Side-chain replacements in a nanobody designed against a ThiS family protein

Target, a ThiS family protein: MPRVLFTPQLKRFTETPEVQTPATTLRAALEAAFAVNPRLRGYVLDDQGHMRPNVVAFIDGRRCQDRVLMDDTLRPDSTVHVLQALSGG

Starting nanobody, numbered sequentially along the chain: ELQLVESGGGLVQAGGSLTVSCAASGDTDSIVLYGWSRQAPGKERELVAEIDIGGRIRYADTVKGRFTISRDNAKNTLYLQMNSLKPEDTAMYYCAAITLDPDGEFYYHWGQGTQVTVSG

Here is the predicted structure of the unmutated complex.
Amino acid sequence: MPRVLFTPQLKRFTETPEVQTPATTLRAALEAAFAVNPRLRGYVLDDQGHMRPNVVAFIDGRRCQDRVLMDDTLRPDSTVHVLQALSGG
Amino acid sequence: ELQLVESGGGLVQAGGSLTVSCAASGDTDSIVLYGWSRQAPGKERELVAEIDIGGRIRYADTVKGRFTISRDNAKNTLYLQMNSLKPEDTAMYYCAAITLDPDGEFYYHWGQGTQVTVSG
């Protein structure tokens, strides 16, 4: 099952569980993580449900570019990492 | 060990152009994302531009159409071409990178910065 991981920088603001999910897209995997901790949504997504400029996601080491649909496909063994962007923030 | 060293900052008049550079040395093969950030006095550091190892680029809305990020892979050098400069672009500009190590851990790396001052 795909795994969703958050970096230590986000742990300073809220709990960041490692989440396993049967999701097949980036958005669905993130929603599974938000279901475990709803406070993560505000740190990752803006009010329109788009990825905030200060956040970046990687699937298996490759940066996710679409911040609106986030329909990137996940393999059953994919790992999603959610990081703070290079804003320093 | 990864080192990032910026250069090319200076004083420029509004409407002018400037290129800043960032030389990367050490463990450059682990880099998965390069970028430029800036910090003006009294403000939070903000993302300016980023480019991944596949060459895909993102710009902050405030610089789109005026700034261009690029890489020279042979020289391990990152560039930021800044055109149509405004006094609001005055800031310390930092080169940055994210590395992914073999254990799957991500690390952030920052240069010491180069000052860009736009008068005018």

All structures and changes in binding were predicted by computation, and none was measured in the laboratory.

(1) The replacement was Arg58 to Val in the binder's CDR2. The arginine had hydrogen-bonded to the backbone of target Pro53 and lain against target Arg67, despite the positive charges of that residue and target Arg63. The change was predicted to hurt binding severely, and no reliable complex emerged. Valine's short, nonpolar side chain could not supply the hydrogen bond, which may have mattered more than relief from repulsion. The starting nanobody remained the parent sequence.

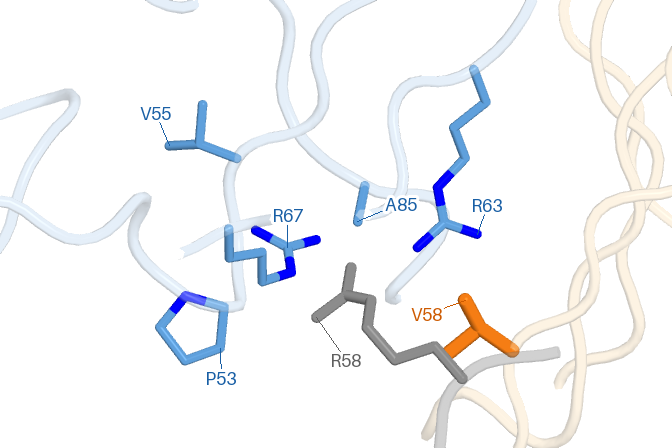
Binder Arg58 to Val beside target Pro53, Arg63 and Arg67, with the old side chain gray, the new one orange and target residues blue. Dashes in these pictures mark polar contacts in a single prediction; the text counts only contacts that most of the models share.

(2) This design combined Leu33 to Asn in CDR1 with Asp52 to Ser in CDR2. The leucine had touched target Phe58, Arg63 and Leu86, and the aspartate had formed a salt bridge with that arginine. Per the model, the pair probably impaired recognition, and it was dropped. The binder sat differently, with Asn33 grazing target His81 and Ser52 against target Pro8. Lost hydrophobic contact, lost charge pairing or both could have been responsible.

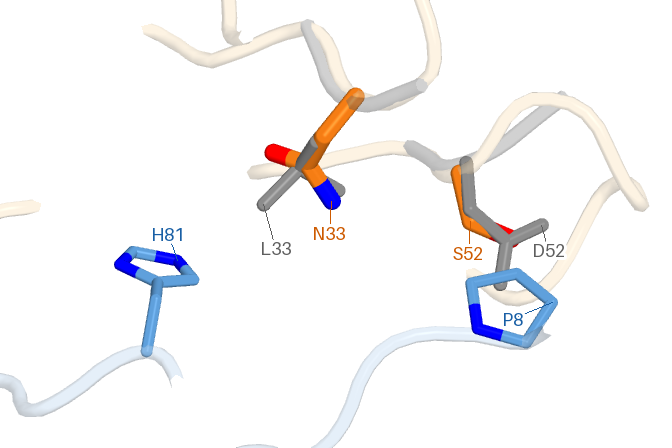
Leu33 to Asn and Asp52 to Ser near target Pro8 and His81, with the old binder laid onto the new pose.

(3) Val32 to Lys altered a CDR1 residue that had rested on target Phe58. The predicted effect was a probable wash, and the parent sequence was retained. Lysine met the same ring, presumably because the hydrocarbon part of its side chain could stand in for valine.

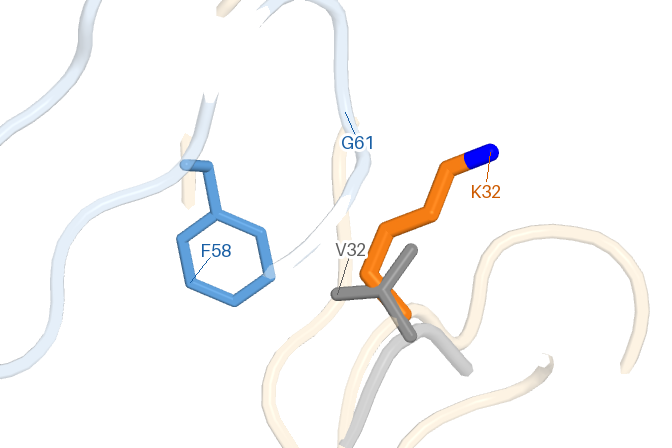
Val32 to Lys beside target Phe58 and Gly61.

(4) Gly35 to Lys added a side chain at the end of CDR1, where glycine had only brushed target Leu86. The variant was expected to bind far less tightly than the parent sequence and was set aside. It could not be placed on the target with confidence. A long, charged residue probably had too little room beside this hydrophobic part of the target.

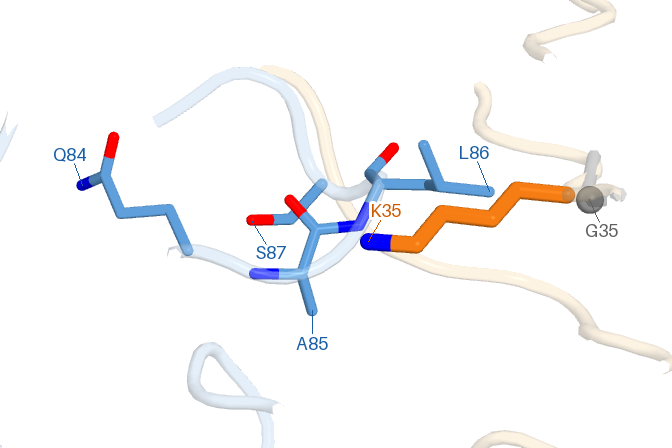
Gly35 to Lys laid onto the earlier pose, near target Gln84, Ala85, Leu86 and Ser87.

(5) Leu33 to Gly was paired with Arg58 to Lys. The leucine had contacted target Phe58, Arg63 and Leu86, while the arginine had engaged target Pro53 and Arg67. Modelled binding suffered greatly, and neither replacement was kept. No dependable arrangement of the two proteins was found. Glycine removed a hydrophobic side chain, and lysine kept arginine's charge without its reach or flat guanidinium group, but their effects could not be separated.

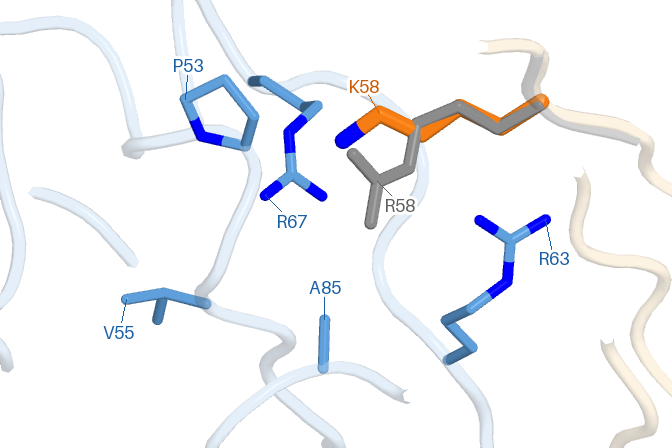
Arg58 to Lys laid onto the earlier pose, near target Pro53, Arg63 and Arg67.

(6) Arg56 to Glu reversed a charge in CDR2. The arginine had touched target Gln65 and hydrogen-bonded through both backbone and side chain to target Arg63, a like charge. The model suggested that recognition probably stayed intact, and the parent sequence stood. Glutamate kept the backbone bond and the Gln65 contact but formed no salt bridge, while binder Leu47 lost contact with target Leu86. The backbone bond, which needed no particular side chain, may explain the tolerance.

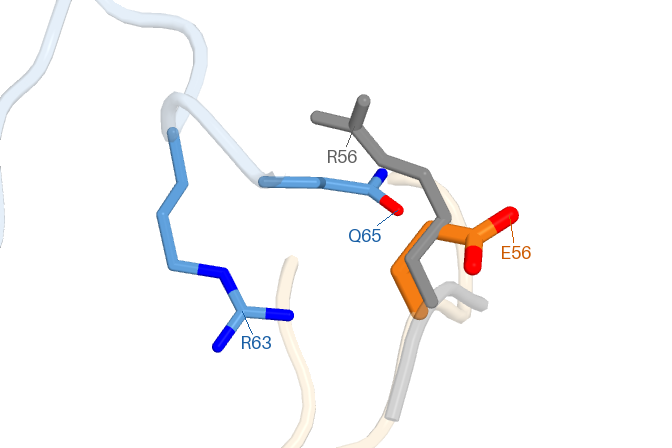
Arg56 to Glu beside target Arg63 and Gln65.

(7) Arg58 to Gln was combined with Ile98 to Leu in CDR3. The arginine had met target Pro53 and Arg67, and the isoleucine had nestled against target Leu83 and Leu86. The prediction was a large impairment, so the design was discarded. No credible complex was available to explain it. Design 1 made the loss of binder Arg58 a plausible cause, although leucine's different branching could also have contributed.

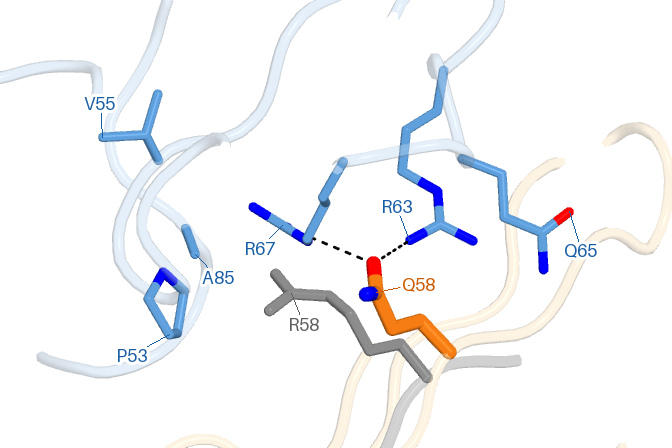
Arg58 to Gln near target Pro53, Arg63, Gln65 and Arg67.

(8) Phe106 to Asn removed a CDR3 ring that had covered target Phe58, His81 and Leu83. This variant was expected to bind less tightly than the parent sequence and was not retained. Asparagine made no lasting contact. Binder Leu100 now met target Phe58 and His81, and binder Val32 reached target Gly61, but binder Leu47 and Arg58 came away from target Leu86 and Arg67, respectively. The new contacts apparently could not substitute for an aromatic ring on this largely nonpolar patch.

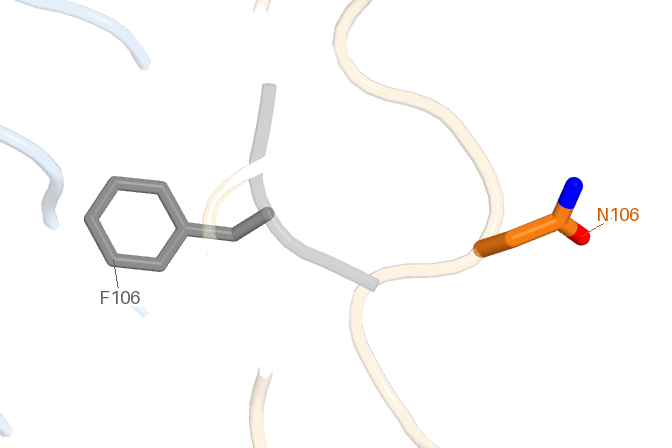
Phe106 to Asn, with the old binder laid onto the new pose and no target residue close enough to draw.

(9) Gly54 to Asp changed a CDR2 position that had made no consistent contact with the target. The replacement was predicted to help binding, and this design became the parent sequence. Aspartate lay against target Arg62 and formed a salt bridge with it. The gain probably came from giving another arginine in this basic target loop an acidic partner, without sacrificing an existing side chain.

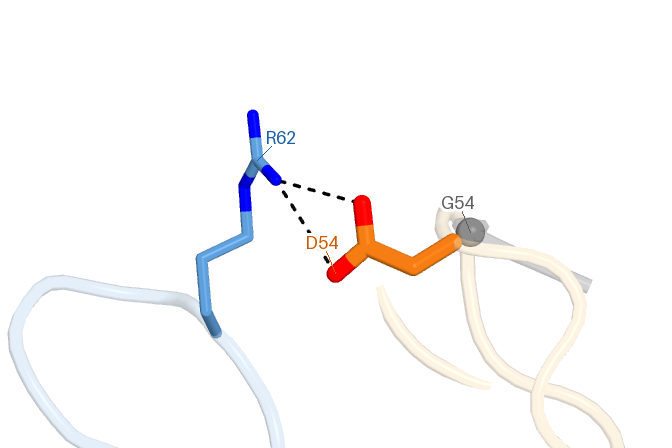
Gly54 to Asp beside target Arg62.

(10) Ile98 to Glu put a charge at the CDR3 position that had touched target Leu83 and Leu86. Per the model, recognition was probably much impaired, and the replacement was rejected. The binder had no well-defined placement. Burying a carboxylate against leucines would likely have stripped it of water without offering a compensating charge.

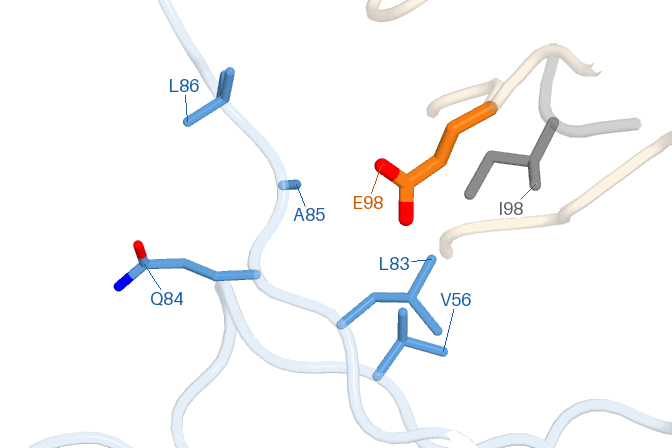
Ile98 to Glu near target Val56, Leu83 and Leu86.

(11) Arg56 to Lys preserved the positive charge at the position contacting target Arg63 and Gln65. The computed result was probably neutral, leaving the parent sequence in place. Lysine lost the side-chain hydrogen bond but held the backbone bond to target Arg63 and the contact with target Gln65. As in design 6, the arginine side chain appeared dispensable.

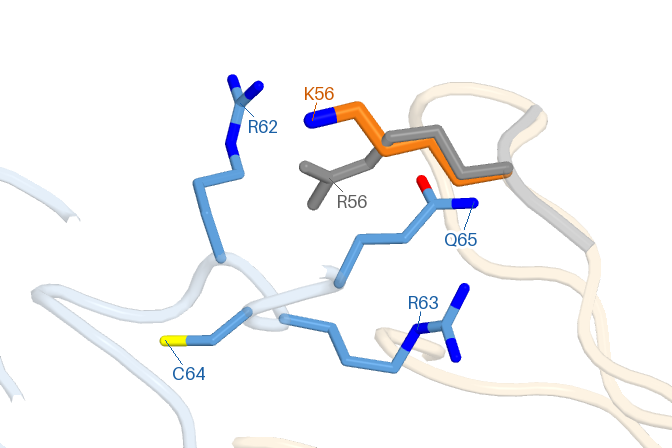
Arg56 to Lys beside target Arg62, Arg63, Cys64 and Gln65.

(12) Arg56 to Met, next to target Arg63 and Gln65, accompanied Tyr108 to Leu in CDR3. The tyrosine had leaned on target Gln84 and hydrogen-bonded to its backbone. Binding was expected to be weaker than for the parent sequence, so both were dropped. Methionine kept the backbone bond and the Gln65 contact, whereas leucine only skimmed target Gln9 and Gln84 through Leu86. Contacts also rearranged around target Leu86, which lost binder Leu33 and Ala96 and gained binder Ser37 and Glu50. Given the tolerance at binder position 56, losing the tyrosine was the likelier cause, though it was not tested alone.

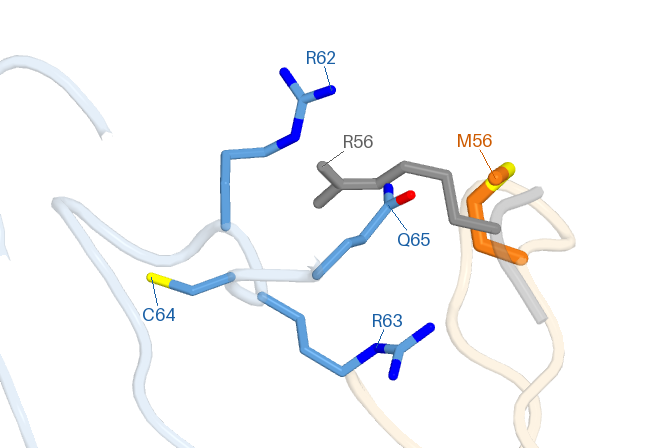
Arg56 to Met beside target Arg62, Arg63, Cys64 and Gln65.

(13) Ile53 to Ser and Arg56 to Asn were made together in CDR2. The isoleucine had rested on target Arg62, and the arginine had engaged target Arg63 and Gln65. Predicted binding hardly changed, and the parent sequence was kept. Serine made no persistent contact, asparagine preserved the backbone bond and the Gln65 contact, and binder Leu33 reached target Val56. The isoleucine's contribution therefore seemed small or readily offset.

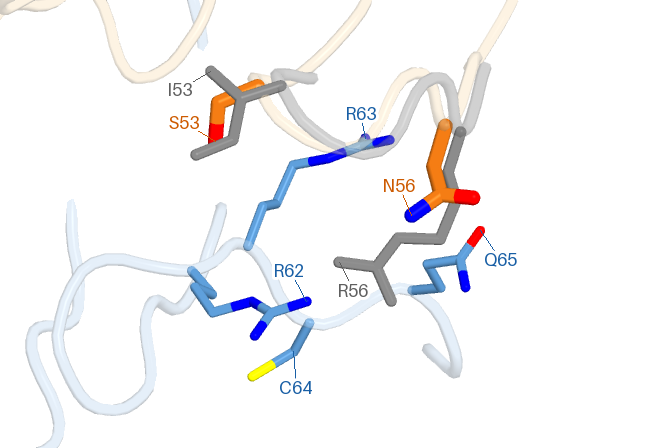
Arg56 to Asn and Ile53 to Ser near target Arg62, Arg63 and Gln65.

(14) Arg56 to Thr was paired with Arg58 to Tyr. The first arginine had contacted target Arg63 and Gln65, and the second target Pro53 and Arg67. According to the model, recognition probably deteriorated sharply, and the pair was abandoned. No trustworthy binding geometry was obtained. The result matched every earlier design lacking binder Arg58, suggesting that even a large hydrogen-bond donor could not replace it, although an effect of threonine was not excluded.

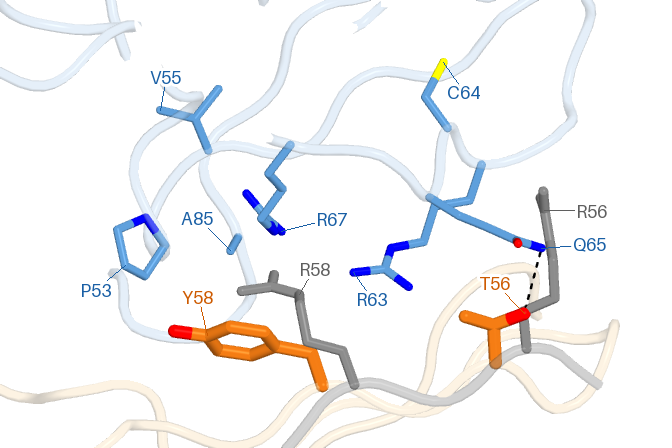
Arg58 to Tyr and Arg56 to Thr near target Pro53, Arg63, Gln65 and Arg67.

(15) Arg56 to Asp was combined with Phe106 to Tyr. The arginine had sat beside the like charge of target Arg63, and the phenylalanine on target Phe58, His81 and Leu83. The prediction was a probable improvement, and both replacements joined Asp54 in the parent sequence. Asp56 added a salt bridge to target Arg63 while keeping the backbone bond and the contact with target Gln65. Tyr106 retained the ring contacts and hydrogen-bonded to the backbone of target Gly61. Binder Asp52 also gained a hydrogen bond to target Gln65, and binder Ile98 reached target Phe58. Either replacement could have helped by adding a polar interaction to established contacts, but neither was isolated.

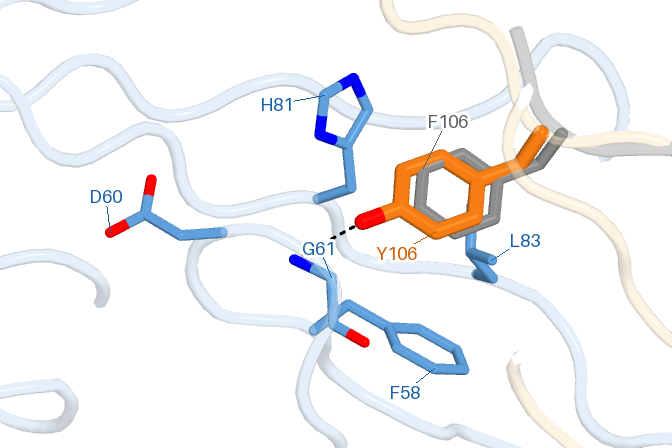
Phe106 to Tyr among target Phe58, Gly61, His81 and Leu83.

(16) Ile98 to Met and Tyr106 to Ala altered CDR3. Both old residues had touched target Phe58 and Leu83, with the isoleucine also reaching target Leu86 and the tyrosine target His81 and Gly61. The variant was expected to bind much less tightly than the parent sequence and was discarded. Methionine kept isoleucine's partners, but alanine retained only target Leu83. Binder Leu100 met target Phe58 and His81, as in design 8. The missing ring and hydroxyl offered the simplest explanation, though methionine may have shared responsibility.

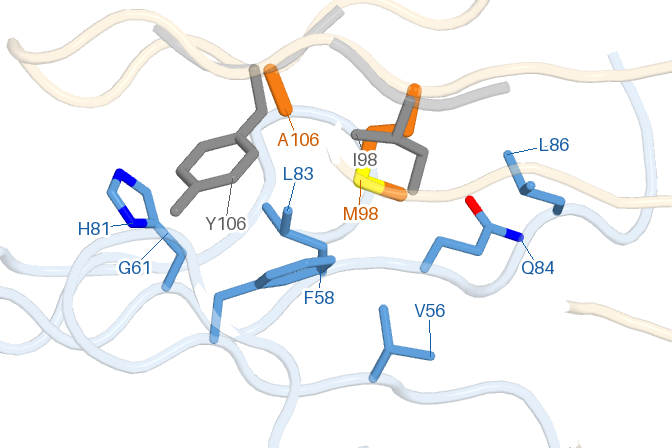
Ile98 to Met and Tyr106 to Ala near target Phe58, His81, Leu83 and Leu86.

(17) Tyr34 to Gln replaced a CDR1 residue in glancing contact with target Leu86. It made no appreciable difference to predicted binding and was not carried forward. Glutamine touched the same leucine just as lightly, suggesting that this side chain contributed little to the interface.

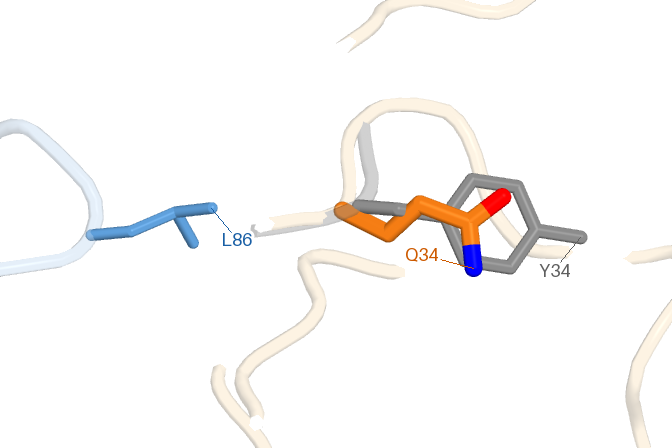
Tyr34 to Gln beside target Leu86.

(18) Asp56 to Asn was paired with Leu100 to Arg in CDR3. The aspartate had formed a salt bridge with target Arg63 and touched target Gln65, while the leucine had grazed target Gly61. Per the model, recognition was probably far poorer, and the parent sequence stood. The binder shifted, leaving Asn56 and Arg100 in faint contact with target Lys11 and Ser87, respectively. Binder Asp52 lost its bond to target Gln65, and binder Ile98 left target Phe58. Because asparagine had been tolerated in design 13, the added positive charge near the basic target loop was a plausible cause, perhaps compounded by the lost salt bridge.

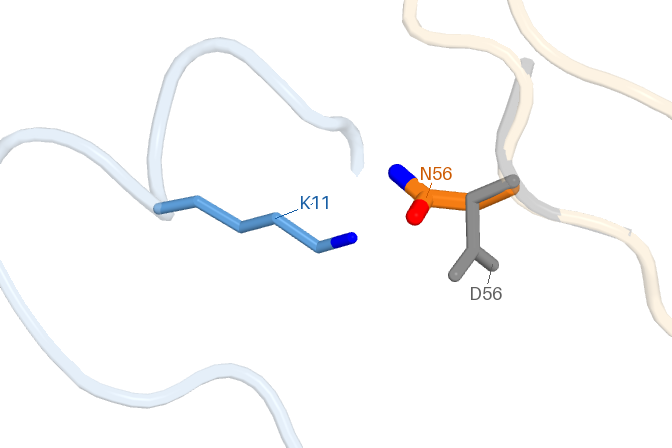
Asp56 to Asn near target Lys11, with the old binder laid onto the new pose.

Design 15 ranked best overall and was predicted to bind far better than the starting nanobody. It carried Gly54 to Asp, Arg56 to Asp and Phe106 to Tyr.

Final sequence: ELQLVESGGGLVQAGGSLTVSCAASGDTDSIVLYGWSRQAPGKERELVAEIDIDGDIRYADTVKGRFTISRDNAKNTLYLQMNSLKPEDTAMYYCAAITLDPDGEYYYHWGQGTQVTVSG

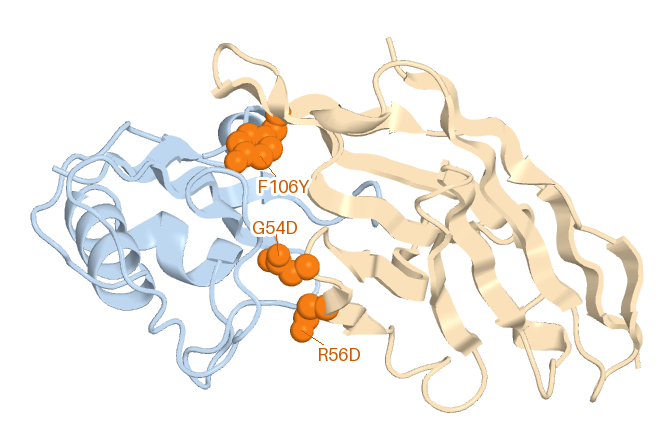
The final complex, with the target pale blue, the binder pale orange and side chains differing from the start as orange spheres.

The predictions favored an acidic CDR2 facing the target's basic loop, with binder Glu50, Asp52 and Asp56 paired to target Arg63, and binder Asp54 to target Arg62. Binder Arg58 was the exception: it bonded to the backbone of target Pro53, and every design without it fared far worse. Against target Phe58, Leu83 and Leu86, the predictions favored hydrophobic side chains at binder positions 33 and 98 and an aromatic ring at 106, tyrosine in the best design. Binder Tyr108 bonded to the backbone of target Gln84, while framework Leu47 and Trp110 helped enclose target Leu86. Binder positions 32, 34, 53 and 56 tolerated change. The modelled results argued against small or polar residues at the main hydrophobic contacts, a charge at binder position 98, a long charged side chain at 35 and, less certainly, leucine at 108 or arginine at 100.